# Fitting a helical minibinder to a CPCC domain protein

Let's begin with the surface we are covering. On our target, a cysteine-rich CPCC domain-containing protein, it takes in a helix with exposed hydrophobic and polar side chains, loops rich in acidic residues, and a neighbouring patch of short strands. Across it lies a minibinder of 66 residues, folded into three helices.

Here is the target: MEKLTANAAIDLLSRHRLPGLDAAARFSHLLNWWGIDRDNLEFAALAPSLQQQILTQPEPPQEVQDPRYDALLLIALRAEYRGVTHLYLRRCLREAGLGDYTVSANIECLEACPCCGYLTLGARGEYEICDLCHWEDDGSEALDVPSGPNHKTLGQARKQFTRDMNHLPLDKWPRATEYPA

And here is the starting binder: MSEEIVELKRKFWREFIELLKEAKKTGDFTPVFKFLSYLRYDAPPIDIDFLQNLLKIAKRVKRRSQ

Every structure and outcome you will meet is computed, with nothing measured at the bench. Each design makes substitutions in the best binder so far, which I'll call the working design, and is judged against it.

## The target's strands and the helix beside them

Per the model, Arg40Thr+Leu55Phe probably impairs recognition of the target severely. Arg40, on the binder's second helix, makes a salt bridge to target Glu136 and a hydrogen bond to the backbone of target His134, whereas threonine only grazes the surface. On the third helix, Leu55 rests against target Ile129, while phenylalanine lies against target Tyr127 and Glu136 instead. Since the substitutions arrive together, we cannot divide the blame.

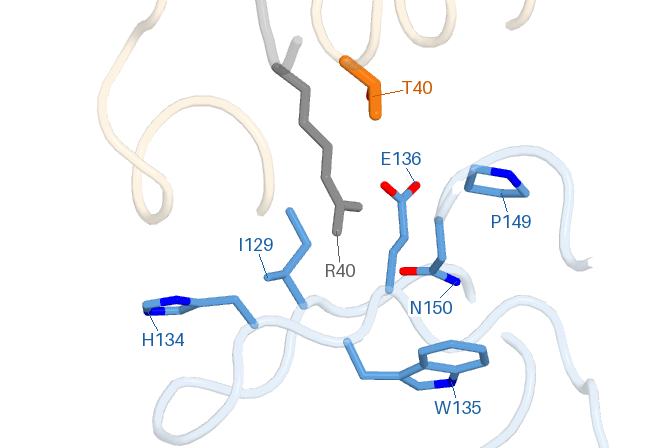
Arg40Thr near target His134, Glu136 and Pro149, with the old side chain in gray, the new one in orange and target residues in blue. In every panel, a dashed line is a polar contact in that particular model; the description keeps to bonds found in a majority of the models.

In comparison to the working design, still our starting sequence, the binder carrying Tyr41Leu shows a loss of predicted affinity. This second-helix tyrosine lies along target Pro149, Asn150 and His151 and donates a hydrogen bond to the proline's backbone. Leucine keeps only the contact with target His151. Although binder Arg40 picks up a bond to that same backbone, the result suggests that position 41 benefits from a polar ring.

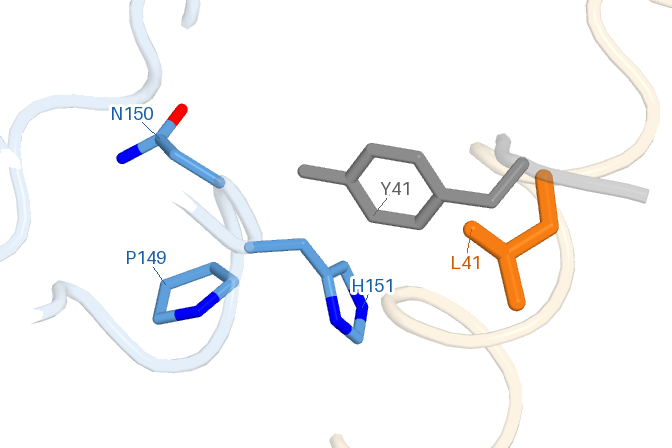
Tyr41Leu beside target Pro149, Asn150 and His151.

Taken as a pair, Phe50Leu+Leu55Val appears to disfavor modelled binding. On the third helix, Phe50 covers target Leu31 and Asn32, which the smaller leucine scarcely reaches. Valine at 55 still meets target Ile129, but binder Lys59 loses its salt bridge to target Glu126. Thinner packing is a plausible cause, at either position or both.

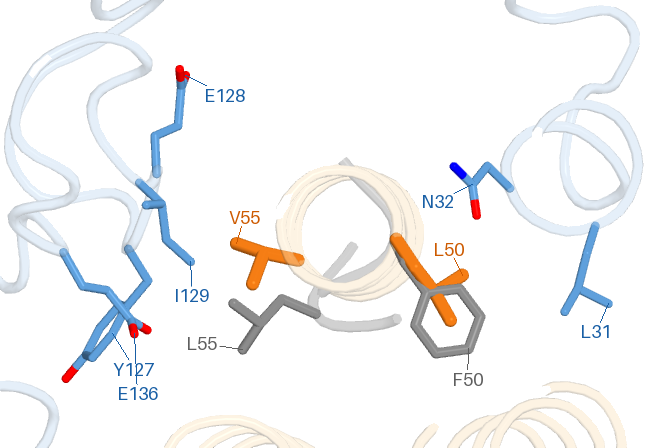
Phe50Leu+Leu55Val with target Leu31, Asn32, Tyr127 and Ile129.

As far as predicted binding goes, Lys9Ser+Trp13Tyr is strongly detrimental. We are now on the first helix, where Lys9 hydrogen-bonds to target Ser28 and Asn32, and the short serine bonds to neither. Trp13 nestles against target Leu31 and Trp34 and bonds to the backbone of target Pro58, while tyrosine retains only the leucine contact. Either set of losses could matter.

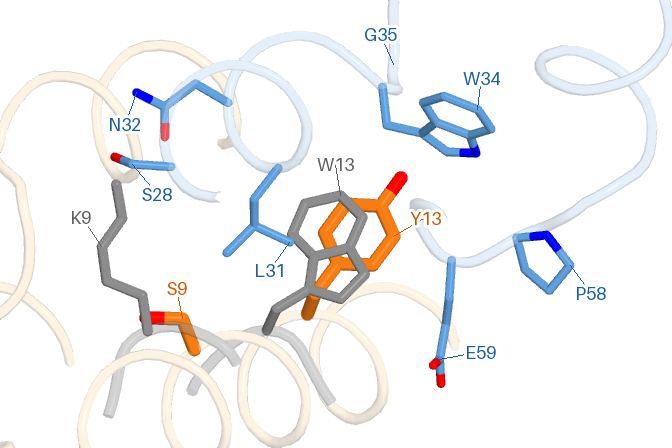
Lys9Ser+Trp13Tyr among target Ser28, Leu31, Asn32, Trp34 and Pro58.

For the Arg40Leu variant, the interface is predicted to bind much as before. Leucine gives up arginine's bonds to target His134 and Glu136 and merely brushes the surface, so an attractive-looking salt bridge seems dispensable. That turns suspicion toward Leu55Phe in our first design, although threonine, a poorer helix former than leucine, may have a cost of its own. A tie is not carried forward.

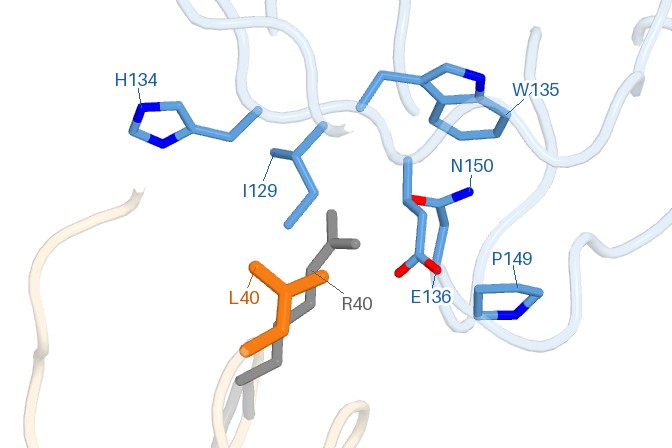
Arg40Leu near target Ile129, His134, Glu136 and Pro149.

## Polar contacts along the second and third helices

Per the model, Asn53Leu probably impairs recognition of the target by a wide margin. Asn53, on the third helix, sits against target Asn32 and hydrogen-bonds to its backbone. Leucine fits against target Asn32 and Trp33 but cannot make that bond. The likely lesson is that covering a polar backbone group with hydrocarbon is a poor replacement for giving it a partner.

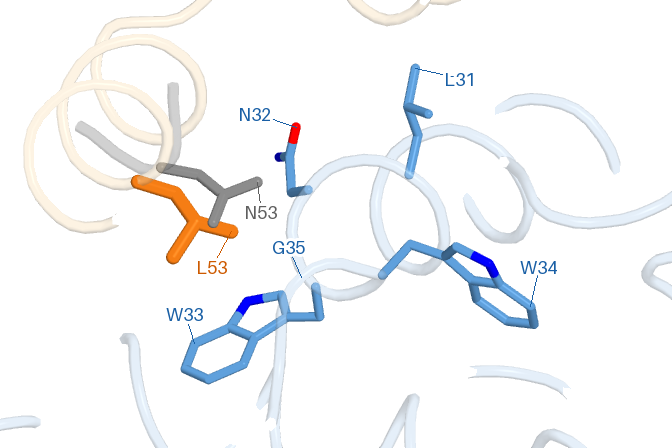
Asn53Leu beside the target stretch from Leu31 to Gly35.

Compared with the working design, the binder carrying Tyr41His shows a gain in predicted affinity. Histidine preserves tyrosine's hydrogen bond to the backbone of target Pro149 and still leans on target Asn150 and His151. Nearby, binder Ser37 gains a hydrogen bond to target His151. A compact polar ring may simply fit better here, while keeping the bond that leucine lacks. The Tyr41His binder becomes our working design.

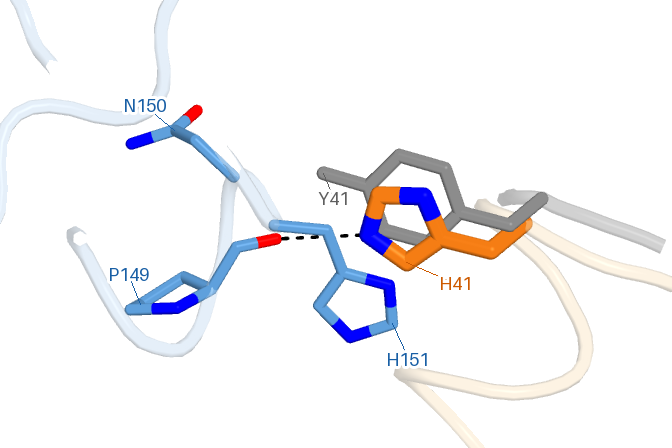
Tyr41His beside target Pro149, Asn150 and His151.

Taken together, His41Thr+Gln52Arg appears to disfavor modelled binding heavily. Threonine touches only target His151, losing the backbone bond just as leucine does. On the third helix, Gln52 bonds to the backbone of target Ile129, and arginine trades that for a salt bridge to target Asp131. The new charge pair evidently fails to compensate, though we cannot tell which substitution costs more.

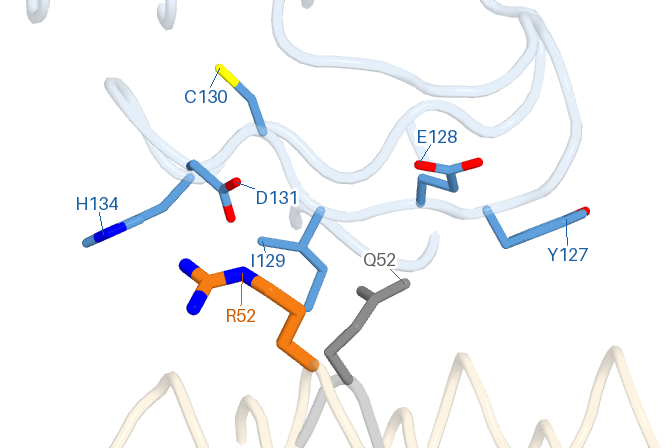
Gln52Arg near target Ile129, Asp131 and His134.

As far as binding the target goes, Asp49Thr+Gln52Asn is predicted to be beneficial. Binder Asp49 holds its negative charge close to target Asp131, whereas neutral threonine settles against target Asn32 and Trp33. Asparagine at 52 keeps glutamine's bond to the backbone of target Ile129 and adds packing against that residue. Relief of repulsion, a closer fit, or both could explain the gain, which comes even though binder Lys56 now lies near the like-charged target Arg82. Both substitutions join Tyr41His in the working design.

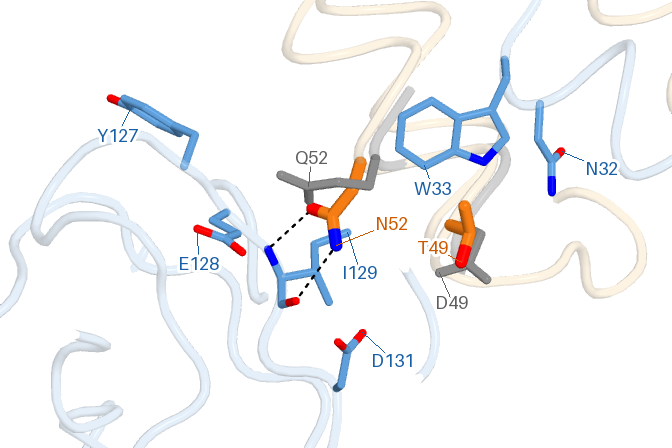
Asp49Thr+Gln52Asn with target Asn32, Trp33, Ile129 and Asp131.

## Around target Phe27, Ser28 and Ile129

For the Val6Ile variant, the modelled interface binds about the same. Val6, on the first helix, already contacts target Ala24 and Phe27. Isoleucine's extra carbon extends the contact to target Ser28 with no evident reward, so valine stays.

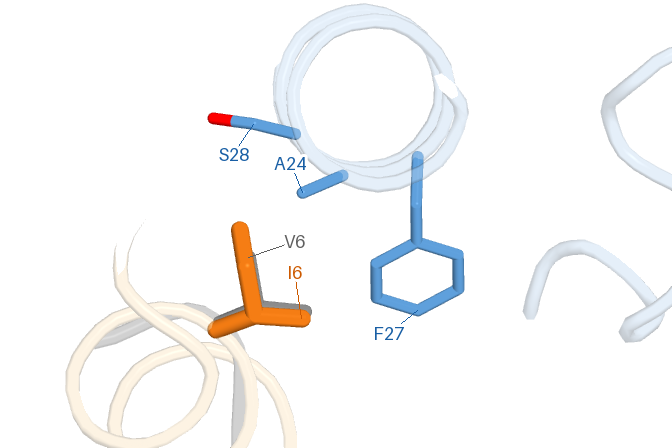
Val6Ile beside target Ala24, Phe27 and Ser28.

Per the model, Leu51Met probably leaves recognition of the target intact. This third-helix leucine presses on target Ile129, which methionine only skims. Binder Arg40 now packs against that isoleucine, perhaps making up the difference. We keep leucine.

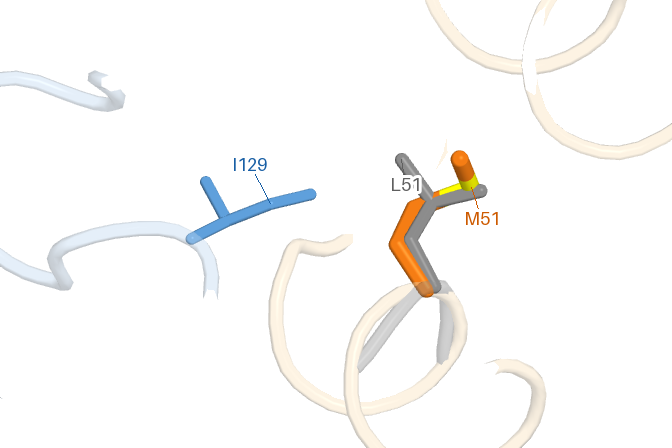
Leu51Met beside target Ile129.

In comparison to the working design, the binder carrying Lys9His shows a large loss of predicted affinity. Histidine forfeits the hydrogen bonds to target Ser28 and Asn32 and makes only glancing contact with target Leu31. Binder Thr49 also loses its packing on target Asn32 and Trp33. Here position 9 changes alone, and the result agrees with the earlier serine design: lysine's reach and charged tip seem to matter.

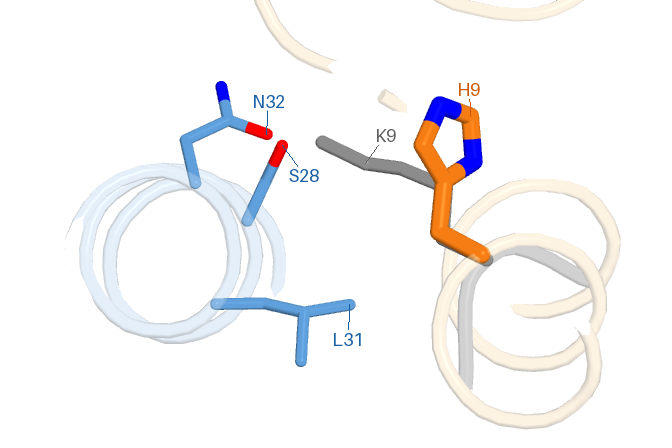
Lys9His near target Ser28, Leu31 and Asn32.

Taken as a pair, Met1Glu+Arg10Ala appears binding-neutral in the model. At the binder's tip, methionine's packing on target Ala24 and Ser28 gives way to a hydrogen bond from glutamate to that serine. Alanine at 10 loses arginine's salt bridge to target Glu59, but stays against target Phe27 and also meets target Leu31. These trades may each be small, or they may cancel. Neither is kept.

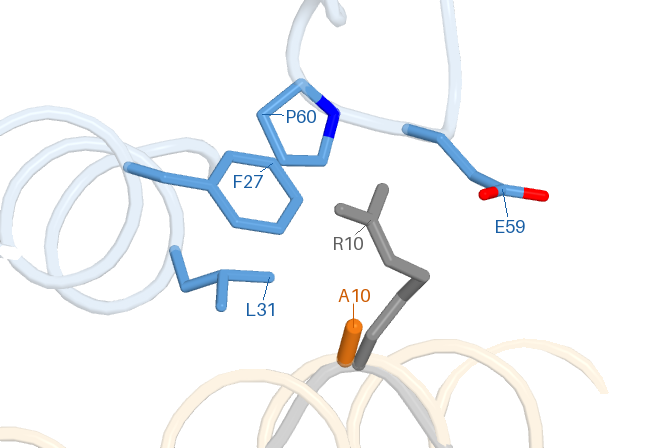
Arg10Ala with target Phe27, Leu31, Glu59 and Pro60.

## Along the binder's helices

As far as predicted binding goes, Ile17Val is neutral. Neither side chain makes lasting contact with the target from this first-helix position, so trimming it presumably takes nothing from the interface.

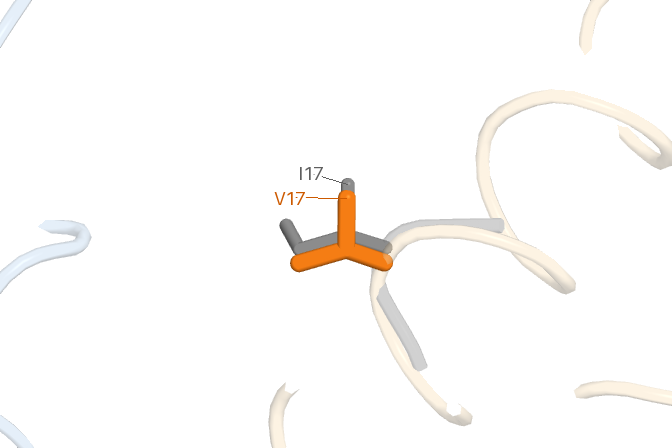
Ile17Val, with no target residue near enough to draw.

For the Arg40Lys variant, the interface is expected to bind about as well as before. In the working design, arginine pairs with target Glu136 and hydrogen-bonds to target Asn150 and the backbone of target His134. Lysine, also long and positive, reproduces all of this. Arginine remains in place.

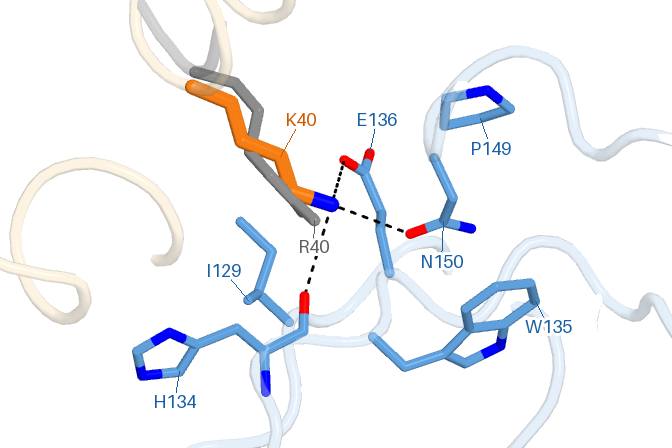
Arg40Lys near target His134, Glu136 and Asn150.

Per the model, Ser65Leu probably leaves recognition of the target intact. At this end of the third helix, neither serine nor leucine steadily engages the target, so the added hydrophobic surface seems to have no partner.

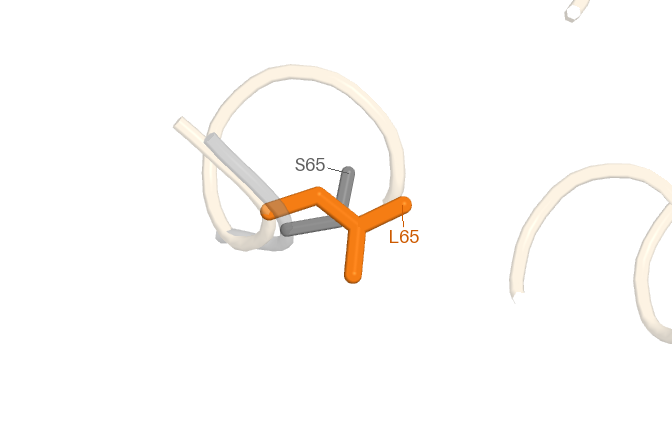
Ser65Leu, with no target residue near enough to draw.

## The interface as a whole

The best design overall carries Tyr41His+Asp49Thr+Gln52Asn. It is predicted to bind far better than the starting binder, and the model is confident in its interface.

Here is its sequence: MSEEIVELKRKFWREFIELLKEAKKTGDFTPVFKFLSYLRHDAPPIDITFLNNLLKIAKRVKRRSQ

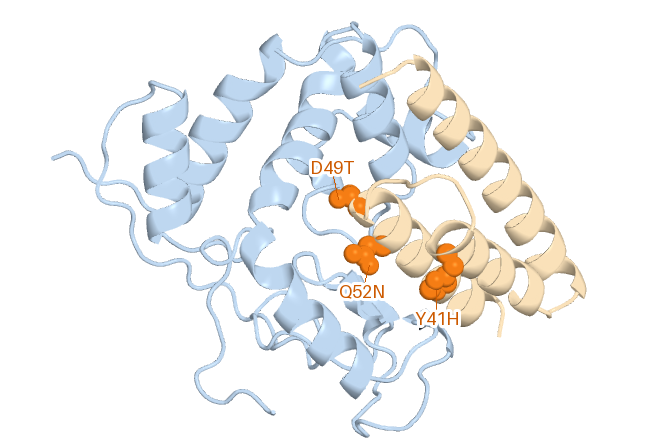
The final complex, with the target in pale blue, the binder in pale orange and the side chains of Tyr41His+Asp49Thr+Gln52Asn as orange spheres.

So what does this target want? Above all, the predictions favor well-placed hydrogen bonds. The clearest cases are binder Lys9 reaching target Ser28 and Asn32, binder Asn53 bonding to the backbone of target Asn32, and a polar ring at 41, preferably histidine, bonding to the backbone of target Pro149. As a pair, they also favor a neutral threonine at 49 and a short amide at 52 facing target Ile129.

Around those bonds, they favor keeping the binder's aromatic Trp13 and Phe50 against target Leu31, and its Leu55 against target Ile129, although that evidence comes from paired substitutions. Binder positions 1, 6, 10, 17, 40, 51 and 65 each tolerate some change. Binder Lys59, Arg60, Arg63 and Arg64 complement the acidic target residues Glu126, Asp37 and Asp39, but their contribution is untested.

The predictions argue against shortening binder Lys9, against replacing the hydrogen-bonding side chains at 41 or 53 with leucine, and, more tentatively, against placing a negative charge beside target Asp131.